User: Which surface does this antibody Fv cover on its target, a stress-response A/B barrel domain-containing protein from Mycosphaerellaceae?

Target: MTTVRVTAFKVTNDADIDTMLDAYKLLAKENQKHGQRYILDVKAFREIGAQYNQGYNCVAVTQFQSAEDMKFYDEECPAHKKLKETGKGKVGPPLILFGES

Starting Fv: VH: QVQLVQSGAEVKKPGSSVKVSCKASGGTYDDFRVSWVRQAPGQGLEWMGGIKSDWGTTNYAQKFQGRVTITADESTSTAYMELSSLRSEDTAVYYCARRLVKYDDSSGYYKNLGFIWGQGTTVTVSS VL: QSALTQPASVSASPGQSITISCTGTSSDVISFGFISWYQQHPGKAPKLLIFDDKKRASGVSHRFSGSKSGNTASLTISGLQAEDEADYYCSSYFFGGRMVFGTGTKVTVL

Folding the sequences together gives this model.
């Protein structure tokens, strides 16, 4: 059983969407726990105009092996902190959803 | 050694609002995560809501949704909780609690150091 | 209704060990949370004993220990002393910043 996190952003300036997508590519490369990458999958994309998108224009999906790894991601992971610093000032409050699959 | 200092006791009339402050001093930490918890006389602890500095997100307990507003000023390390439309049952001690996180050079990770609590602010609602 | 249930009271004689349970109304309250335990004496603010499930707060006696298994977290107080007579609360801090508190347990030292 894996844990899935969906993070949707309202990116204020359209050019900053690419900045956010690049930050997620960097997250995919730099995430580590005990010297090893621990995030099972990182996908991020520009939302492409769904009628009911409610203004969310950038979406990321991250997958973790366990709730413990998602706790580390949220609280202790330097790569995630770097991503959050990159996005600060560029996004409104994100929609963040969690589940198990 | 970090301390949380809350604003002083307040006496309020029903229907009014109260705004309680919570200032952190005495240290540096890499995260600004504050929860607000209240305790009515003779009752248990009740979470009202909180704020995380990450994205500036707030989360409110459903019971208080629409009546509580939580904000923060990171430059002064101060969080605020405002509760509106006060009723007599809102008489309680209001606490702030801050989750402490600090970058640890030896591990290369951010470490959770637990929670610290303010001294509490007594709010009395009476006519 | 609280999402975390504790026994209303526990009593024991000095020197004995007690365990206070904290049971979630659903498994995700315990599984997806960081569990803390607090001690509260009358008229005082809560004092953190245990955080992140089993880490002891600075200055807290090794007589206090925390554990977590399945849908239940537990606080154990060994070598019970008179000053341990207090109210004890568990809490869970979830992803997304939501926090819940247990119903509270009054510990009486006989």
């Amino acid at each position: 059983m894996t844990t899935v996190r969906v993070t949707a952003f309202k990116v204020t300036n359209d050019a900053d969407i690419d900045t956010m997508l690049d930050a997620y590519k960097l997250l995919a490369k730099e995430n580590q726990k005990h010297g090893q990458r621990y995030i099972l999958d990182v996908k991020a994309f520009r939302e492409i105009g769904a009628q009911y998108n409610q203004g969310y224009n950038c979406v990321a999906v991250t997958q973790f092996q366990s709730a413990e790894d998602m706790k580390f991601y949220d609280e202790e992971c330097p790569a995630h902190k770097k991503l959050k610093e990159t996005g600060k000032g560029k996004v409104g409050p994100p929609l963040i959803l969690f589940g198990e699959s | 050694q970090v301390q949380l200092v809350q604003s002083g006791a307040e006496v309020k009339k029903p229907g009014s609002s109260v705004k309680v402050s919570c200032k952190a001093s005495g240290g540096t930490y890499d995260d600004f995560r504050v929860s607000w918890v209240r305790q009515a006389p003779g009752q248990g602890l009740e979470w009202m809501g909180g704020i995380k500095s990450d994205w500036g997100t707030t989360n409110y307990a459903q019971k208080f949704q629409g009546r509580v507003t939580i904000t923060a000023d990171e430059s002064t390390s101060t969080a605020y909780m405002e509760l509106s439309s006060l009723r007599s049952e809102d008489t309680a001690v209001y606490y702030c609690a801050r989750r402490l996180v600090k970058y640890d050079d030896s591990s290369g990770y951010y470490k959770n150091l637990g929670f610290i609590w303010g001294q509490g602010t007594t709010v009395t609602v009476s006519s | 209704q609280s999402a975390l249930t504790q026994p209303a009271s526990v009593s024991a004689s000095p020197g004995q060990s007690i365990t206070i349970s904290c049971t979630g109304t659903s498994s995700d309250v315990i599984s997806f949370g960081f569990i803390s335990w607090y001690q509260q004496h009358p008229g005082k603010a809560p004092k953190l004993l245990i955080f992140d499930d089993k880490k002891r707060a600075s200055g807290v006696s090794h007589r206090f220990s925390g554990s977590k298994s399945g849908n239940t977290a537990s606080l154990t107080i060994s070598g019970l002393q008179a000053e341990d007579e207090a109210d004890y609360y568990c809490s869970s801090y979830f992803f997304g910043g939501r926090m819940v508190f247990g119903t509270g347990t009054k510990v009486t030292v006989l």

Model: It covers a charged, mostly helical stretch including K71, D74, E75, E76, K81 and K84, plus hydrophobic patches around F9 and F98. All structures and outcomes here are computed predictions, so real binding may differ.

Binder residues carry VH or VL, and unprefixed residues are the target's. Numbering runs sequentially along each chain. Each design builds on the best so far, called the parent sequence.

User: What happens in VL with F to M at position 34 and D to E at position 53?

Model: VL F34 rests against K71 and E75, while VL D53 grazes K71. Predicted affinity is about the same, so the parent sequence stays. Methionine only brushes K71 and glutamate has no stable contact, suggesting the ring is replaceable in this pairing.

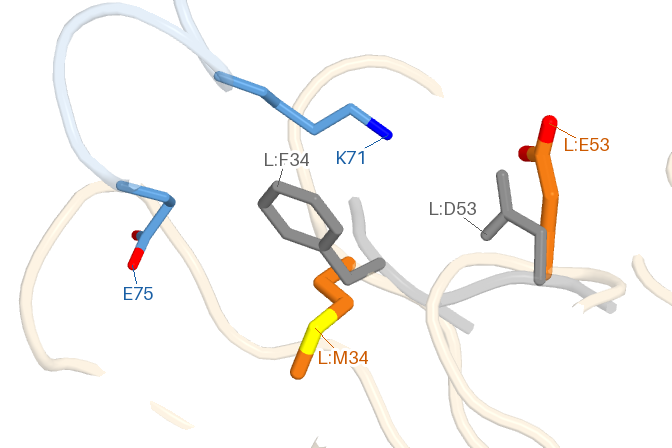
VL F to M at position 34 and D to E at position 53 (old side chains gray, new orange), with target K71 and E75 (blue). Here and below, any dashes link polar atoms that lie close in one sampled model; a bond that most other predictions lack is treated as absent in the text.

User: And VH Y to F at position 110 with VL F to L at position 34?

Model: VH Y110 touches E76, P78 and K81, with a backbone hydrogen bond to E76; VL F34 meets K71 and E75. This design comes out behind in the prediction. VH F110 keeps those contacts, but VL L34 reaches only K71. Either the missing hydroxyl or the reshaped VL side chain could be responsible.

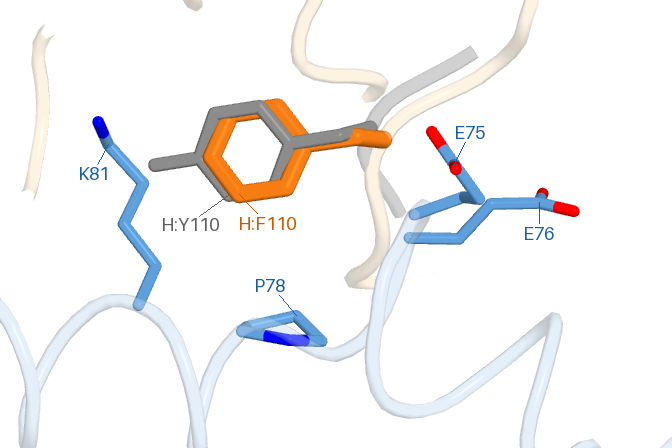
VH Y to F at position 110, with target E76, P78 and K81.

User: What about VH K to D at position 52, plus VL F to L at position 95 and G to I at position 97?

Model: VH K52 forms a salt bridge with D74, VL F95 touches M70, K71, D74 and F98, and VL G97 has no stable contact. Predicted affinity is higher, and all three replacements carry forward. Only VL L95 consistently touches the target, at M70, K71 and F98. VH R33 switches its salt bridge from E75 to D74, perhaps compensating for the lysine, but no replacement can be credited alone.

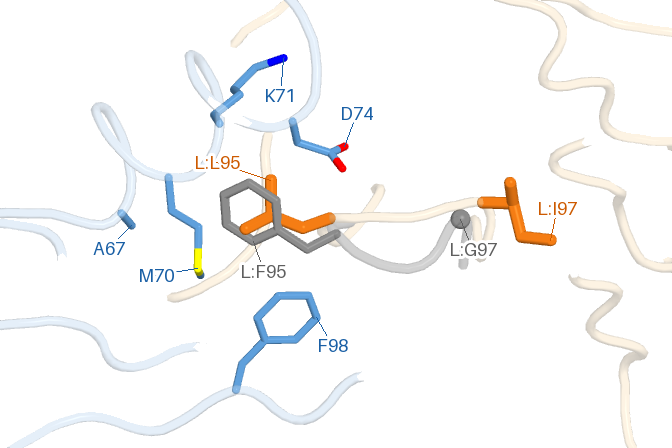
VL F to L at position 95 and G to I at position 97, with target M70, K71, D74 and F98.

User: How about VH V to I at position 101 and VL V to I at position 29?

Model: VH V101 grazes E75, while VL V29 lacks a lasting contact. The pair is expected to enhance affinity and joins the parent sequence. VH I101 sits against E75, plausibly because its extra carbon fills a gap. VL I29 stays off the target but may contribute indirectly.

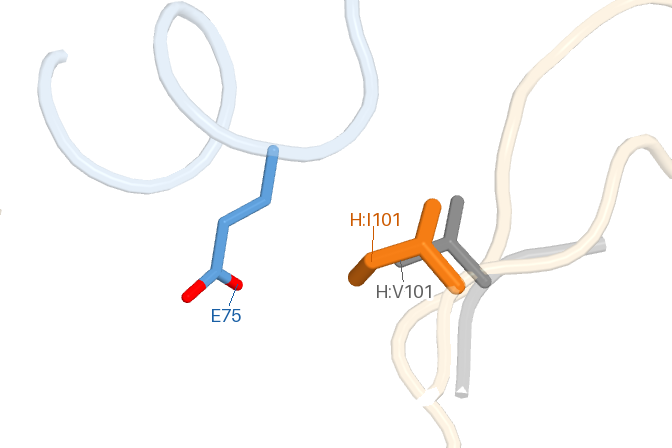
VH V to I at position 101, with target E75.

User: And VH Y to F at position 103 with VL F to S at position 32?

Model: VH Y103 has no regular target partner, and VL F32 lies against E100. The prediction is essentially unchanged, and neither replacement is kept. Serine loses E100 while VL D52 gains contact with K71, so the ring's contact seems minor or easily offset.

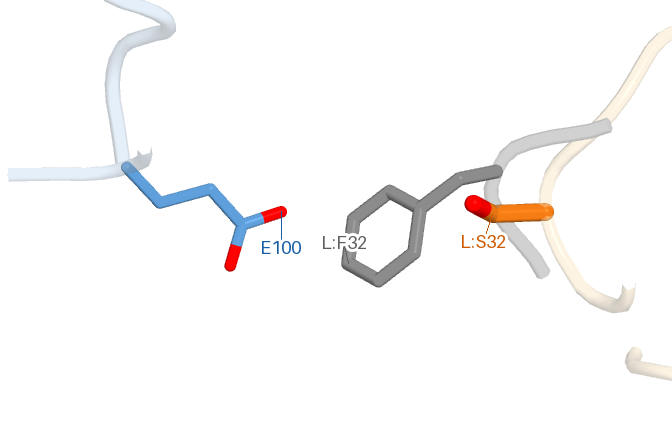
VL F to S at position 32, with target E100.

User: What follows in VH from W to D at position 55 and T to K at position 57?

Model: VH W55 nestles among F9, K84, V91 and P94, and VH T57 brushes P93 and P94. The design comes out far behind in the prediction. It cannot be placed reliably, so its contacts are unknown. Trading a large ring for a charge in a hydrophobic patch is a likely cause, though the lysine may contribute.

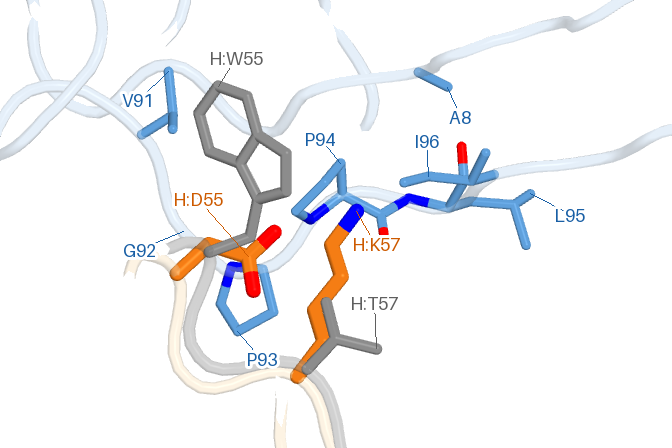
VH W to D at position 55 and T to K at position 57, overlaid on the parent pose with target V91, P93 and P94.

User: What about VH R to H at position 33 and VL F to I at position 32?

Model: VH R33 pairs with D74 but sits near the like-charged K84; VL F32 touches E100. Predicted affinity holds roughly level, leaving the parent sequence in place. Histidine makes no lasting contact, and isoleucine skims E100. Lost attraction and relieved repulsion may cancel.

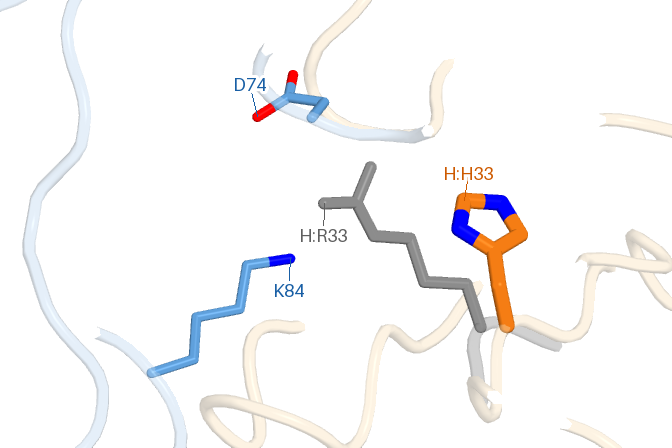
VH R to H at position 33, with target D74 and K84.

User: And in VH, R to L at position 99 with N to S at position 112?

Model: VH R99 forms salt bridges with D74 and E75, while VH N112 hydrogen bonds to E75 and, through its backbone, E76. This design comes out ahead in the prediction and becomes the parent sequence. Leucine lies against E75; serine keeps both bonds and adds packing with E76. VH R33 now pairs with both D74 and E75, which may make a second arginine unnecessary.

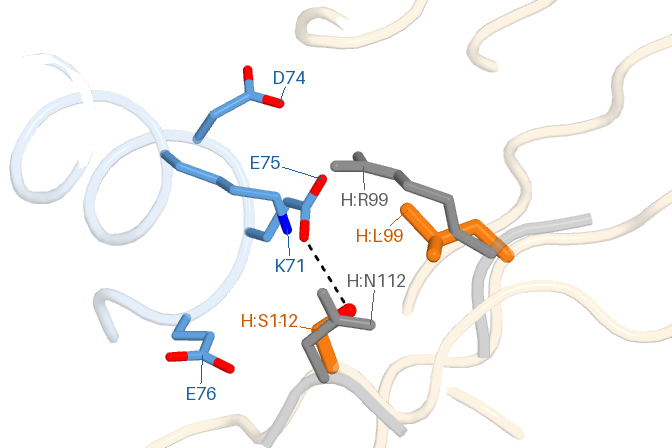
VH R to L at position 99 and N to S at position 112, with target D74, E75 and E76.

User: How do VH D to E at position 54 and VL F to E at position 34 fare?

Model: VH D54 bridges K81 and K84, and VL F34 now covers A67, E68 and K71. Predicted affinity is much lower. VH E54 retains only K84, while VL E34 loses the packing and approaches E75. Repulsion between these acids probably compounds the lost contacts.

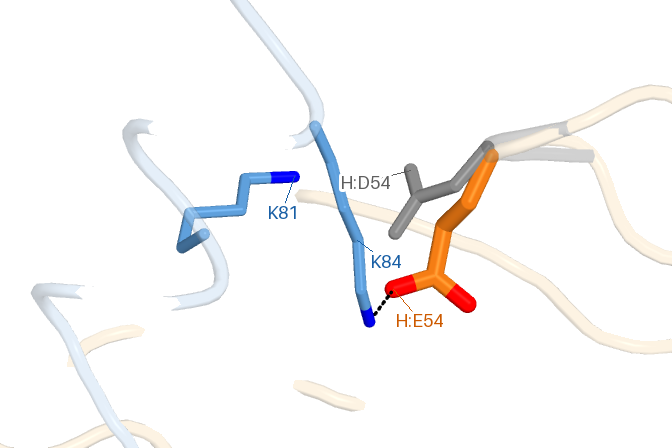
VH D to E at position 54, with target K81 and K84.

User: What about VH L to D at position 99 and VL F to I at position 34?

Model: VH L99 touches E75; VL F34 meets A67, E68 and K71. These replacements are expected to reduce affinity sharply. The binder shifts, aspartate finds no stable partner, and isoleucine contacts E75 instead. An acid may be poorly tolerated near D74 and E75, although the two effects cannot be separated.

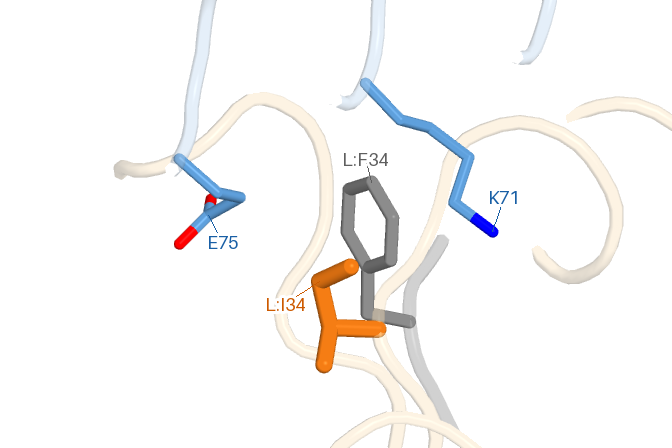
VL F to I at position 34, with target K71 and E75 and the parent overlaid on the new pose.

User: And in VL, S to T at position 31 with F to V at position 34?

Model: VL S31 grazes A67 and E100, while VL F34 spans A67, E68 and K71. The prediction puts this design behind. Threonine loses those light contacts and valine touches only K71, perhaps being too short to cover the helix.

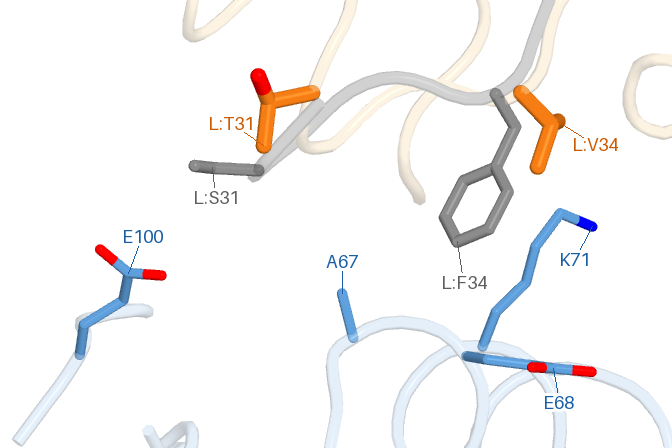
VL S to T at position 31 and F to V at position 34, with target A67, E68, K71 and E100.

User: What of VH K to Y at position 111 and VL S to Y at position 31?

Model: VH K111 brushes E76, as VL S31 does A67 and E100. Predicted affinity is lower. VH Y111 still brushes E76 and VL Y31 settles against E100, so their contacts do not explain the decline.

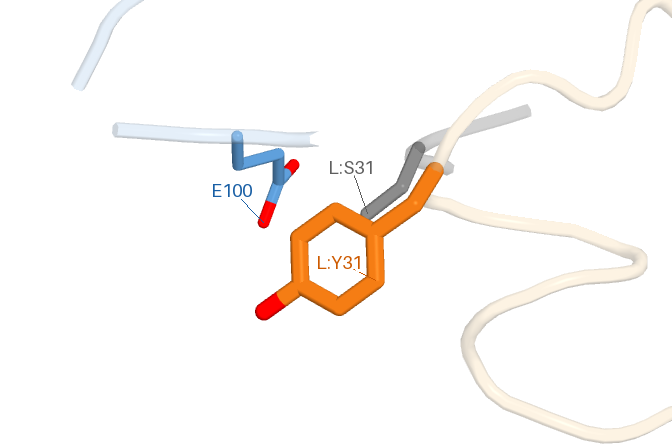
VL S to Y at position 31, with target E100.

User: How about VH I to M at position 101 and S to M at position 112, with VL S to N at position 31?

Model: VH I101 touches E75, VH S112 hydrogen bonds to E75 and E76, and VL S31 skims A67 and E100. The combination is expected to reduce affinity greatly. VH M101 and VL N31 keep similar contacts, but VH M112 loses both bonds, making it the likeliest cause.

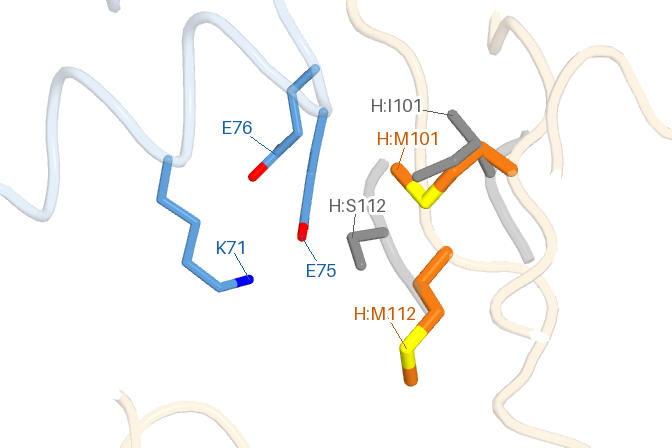
VH I to M at position 101 and S to M at position 112, with target K71, E75 and E76.

User: And VH Y to L at position 110 and S to D at position 112, with VL F to I at position 32?

Model: VH Y110 covers E76, P78 and K81, VH S112 bonds to E75 and E76, and VL F32 touches G99 and E100. In the prediction, this design falls far behind. Leucine keeps only packing with E76, and isoleucine grazes E100. Aspartate pairs with K71 but sits near E75, so repulsion and lost hydrogen bonds probably outweigh the new salt bridge.

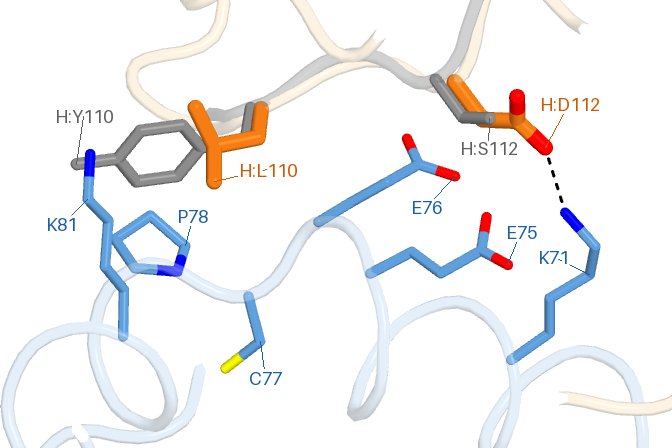
VH Y to L at position 110 and S to D at position 112, with target K71, E75, E76, P78 and K81.

User: What happens in VH with Y to A at position 109 and Y to S at position 110?

Model: VH Y109 hydrogen bonds to the H34 and G35 backbone and touches F72 and P78; VH Y110 meets E76, P78 and K81. Predicted affinity is lower. Alanine disengages and serine touches only E76, suggesting that small side chains cannot span this surface.

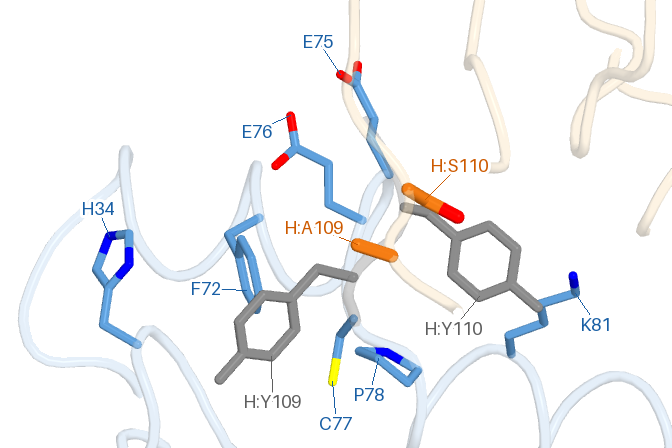
VH Y to A at position 109 and Y to S at position 110, with target H34, F72, E76, P78 and K81.

User: Which design leads overall?

Model: The one carrying VH D52, L99, I101 and S112 with VL I29, L95 and I97. Its predicted affinity is far higher than the starting design's, and its interface is confidently modelled.

Final Fv: VH: QVQLVQSGAEVKKPGSSVKVSCKASGGTYDDFRVSWVRQAPGQGLEWMGGIDSDWGTTNYAQKFQGRVTITADESTSTAYMELSSLRSEDTAVYYCARLLIKYDDSSGYYKSLGFIWGQGTTVTVSS VL: QSALTQPASVSASPGQSITISCTGTSSDIISFGFISWYQQHPGKAPKLLIFDDKKRASGVSHRFSGSKSGNTASLTISGLQAEDEADYYCSSYFLGIRMVFGTGTKVTVL

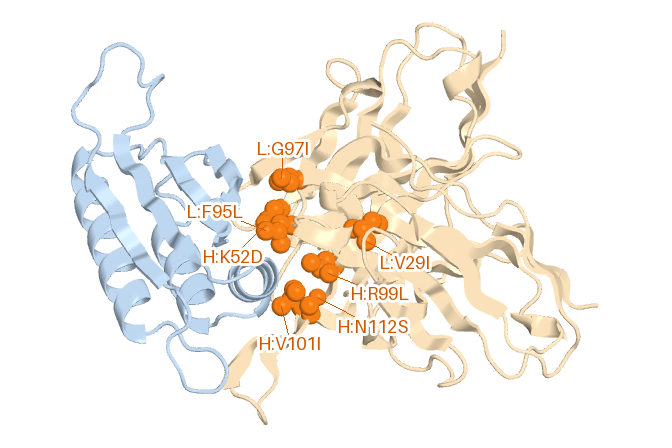
The final complex, with the target pale blue, the binder pale orange and replaced side chains as orange spheres.

User: What does this target want from a binder?

Model: Because replacements come in groups, individual preferences are inferences. The predictions favor a large aromatic at VH 55 against F9, V91 and P94, tyrosines at VH 109 and 110 around P78, and aspartate at VH 54 between K81 and K84. Around E75, they favor aliphatic side chains at VH 99 and 101 and a small hydrogen-bonding residue at VH 112. VL F34 covers the helix at K71, though methionine appears tolerable, and VL L95 and I97 supply hydrophobic contact with F98. VH 33 and VL 32 seem more permissive.

The predictions disfavor designs that put acids near E75, remove the rings at VH 55, 109 or 110, place a long hydrophobic side chain at VH 112, or use branched aliphatic residues at VL 34.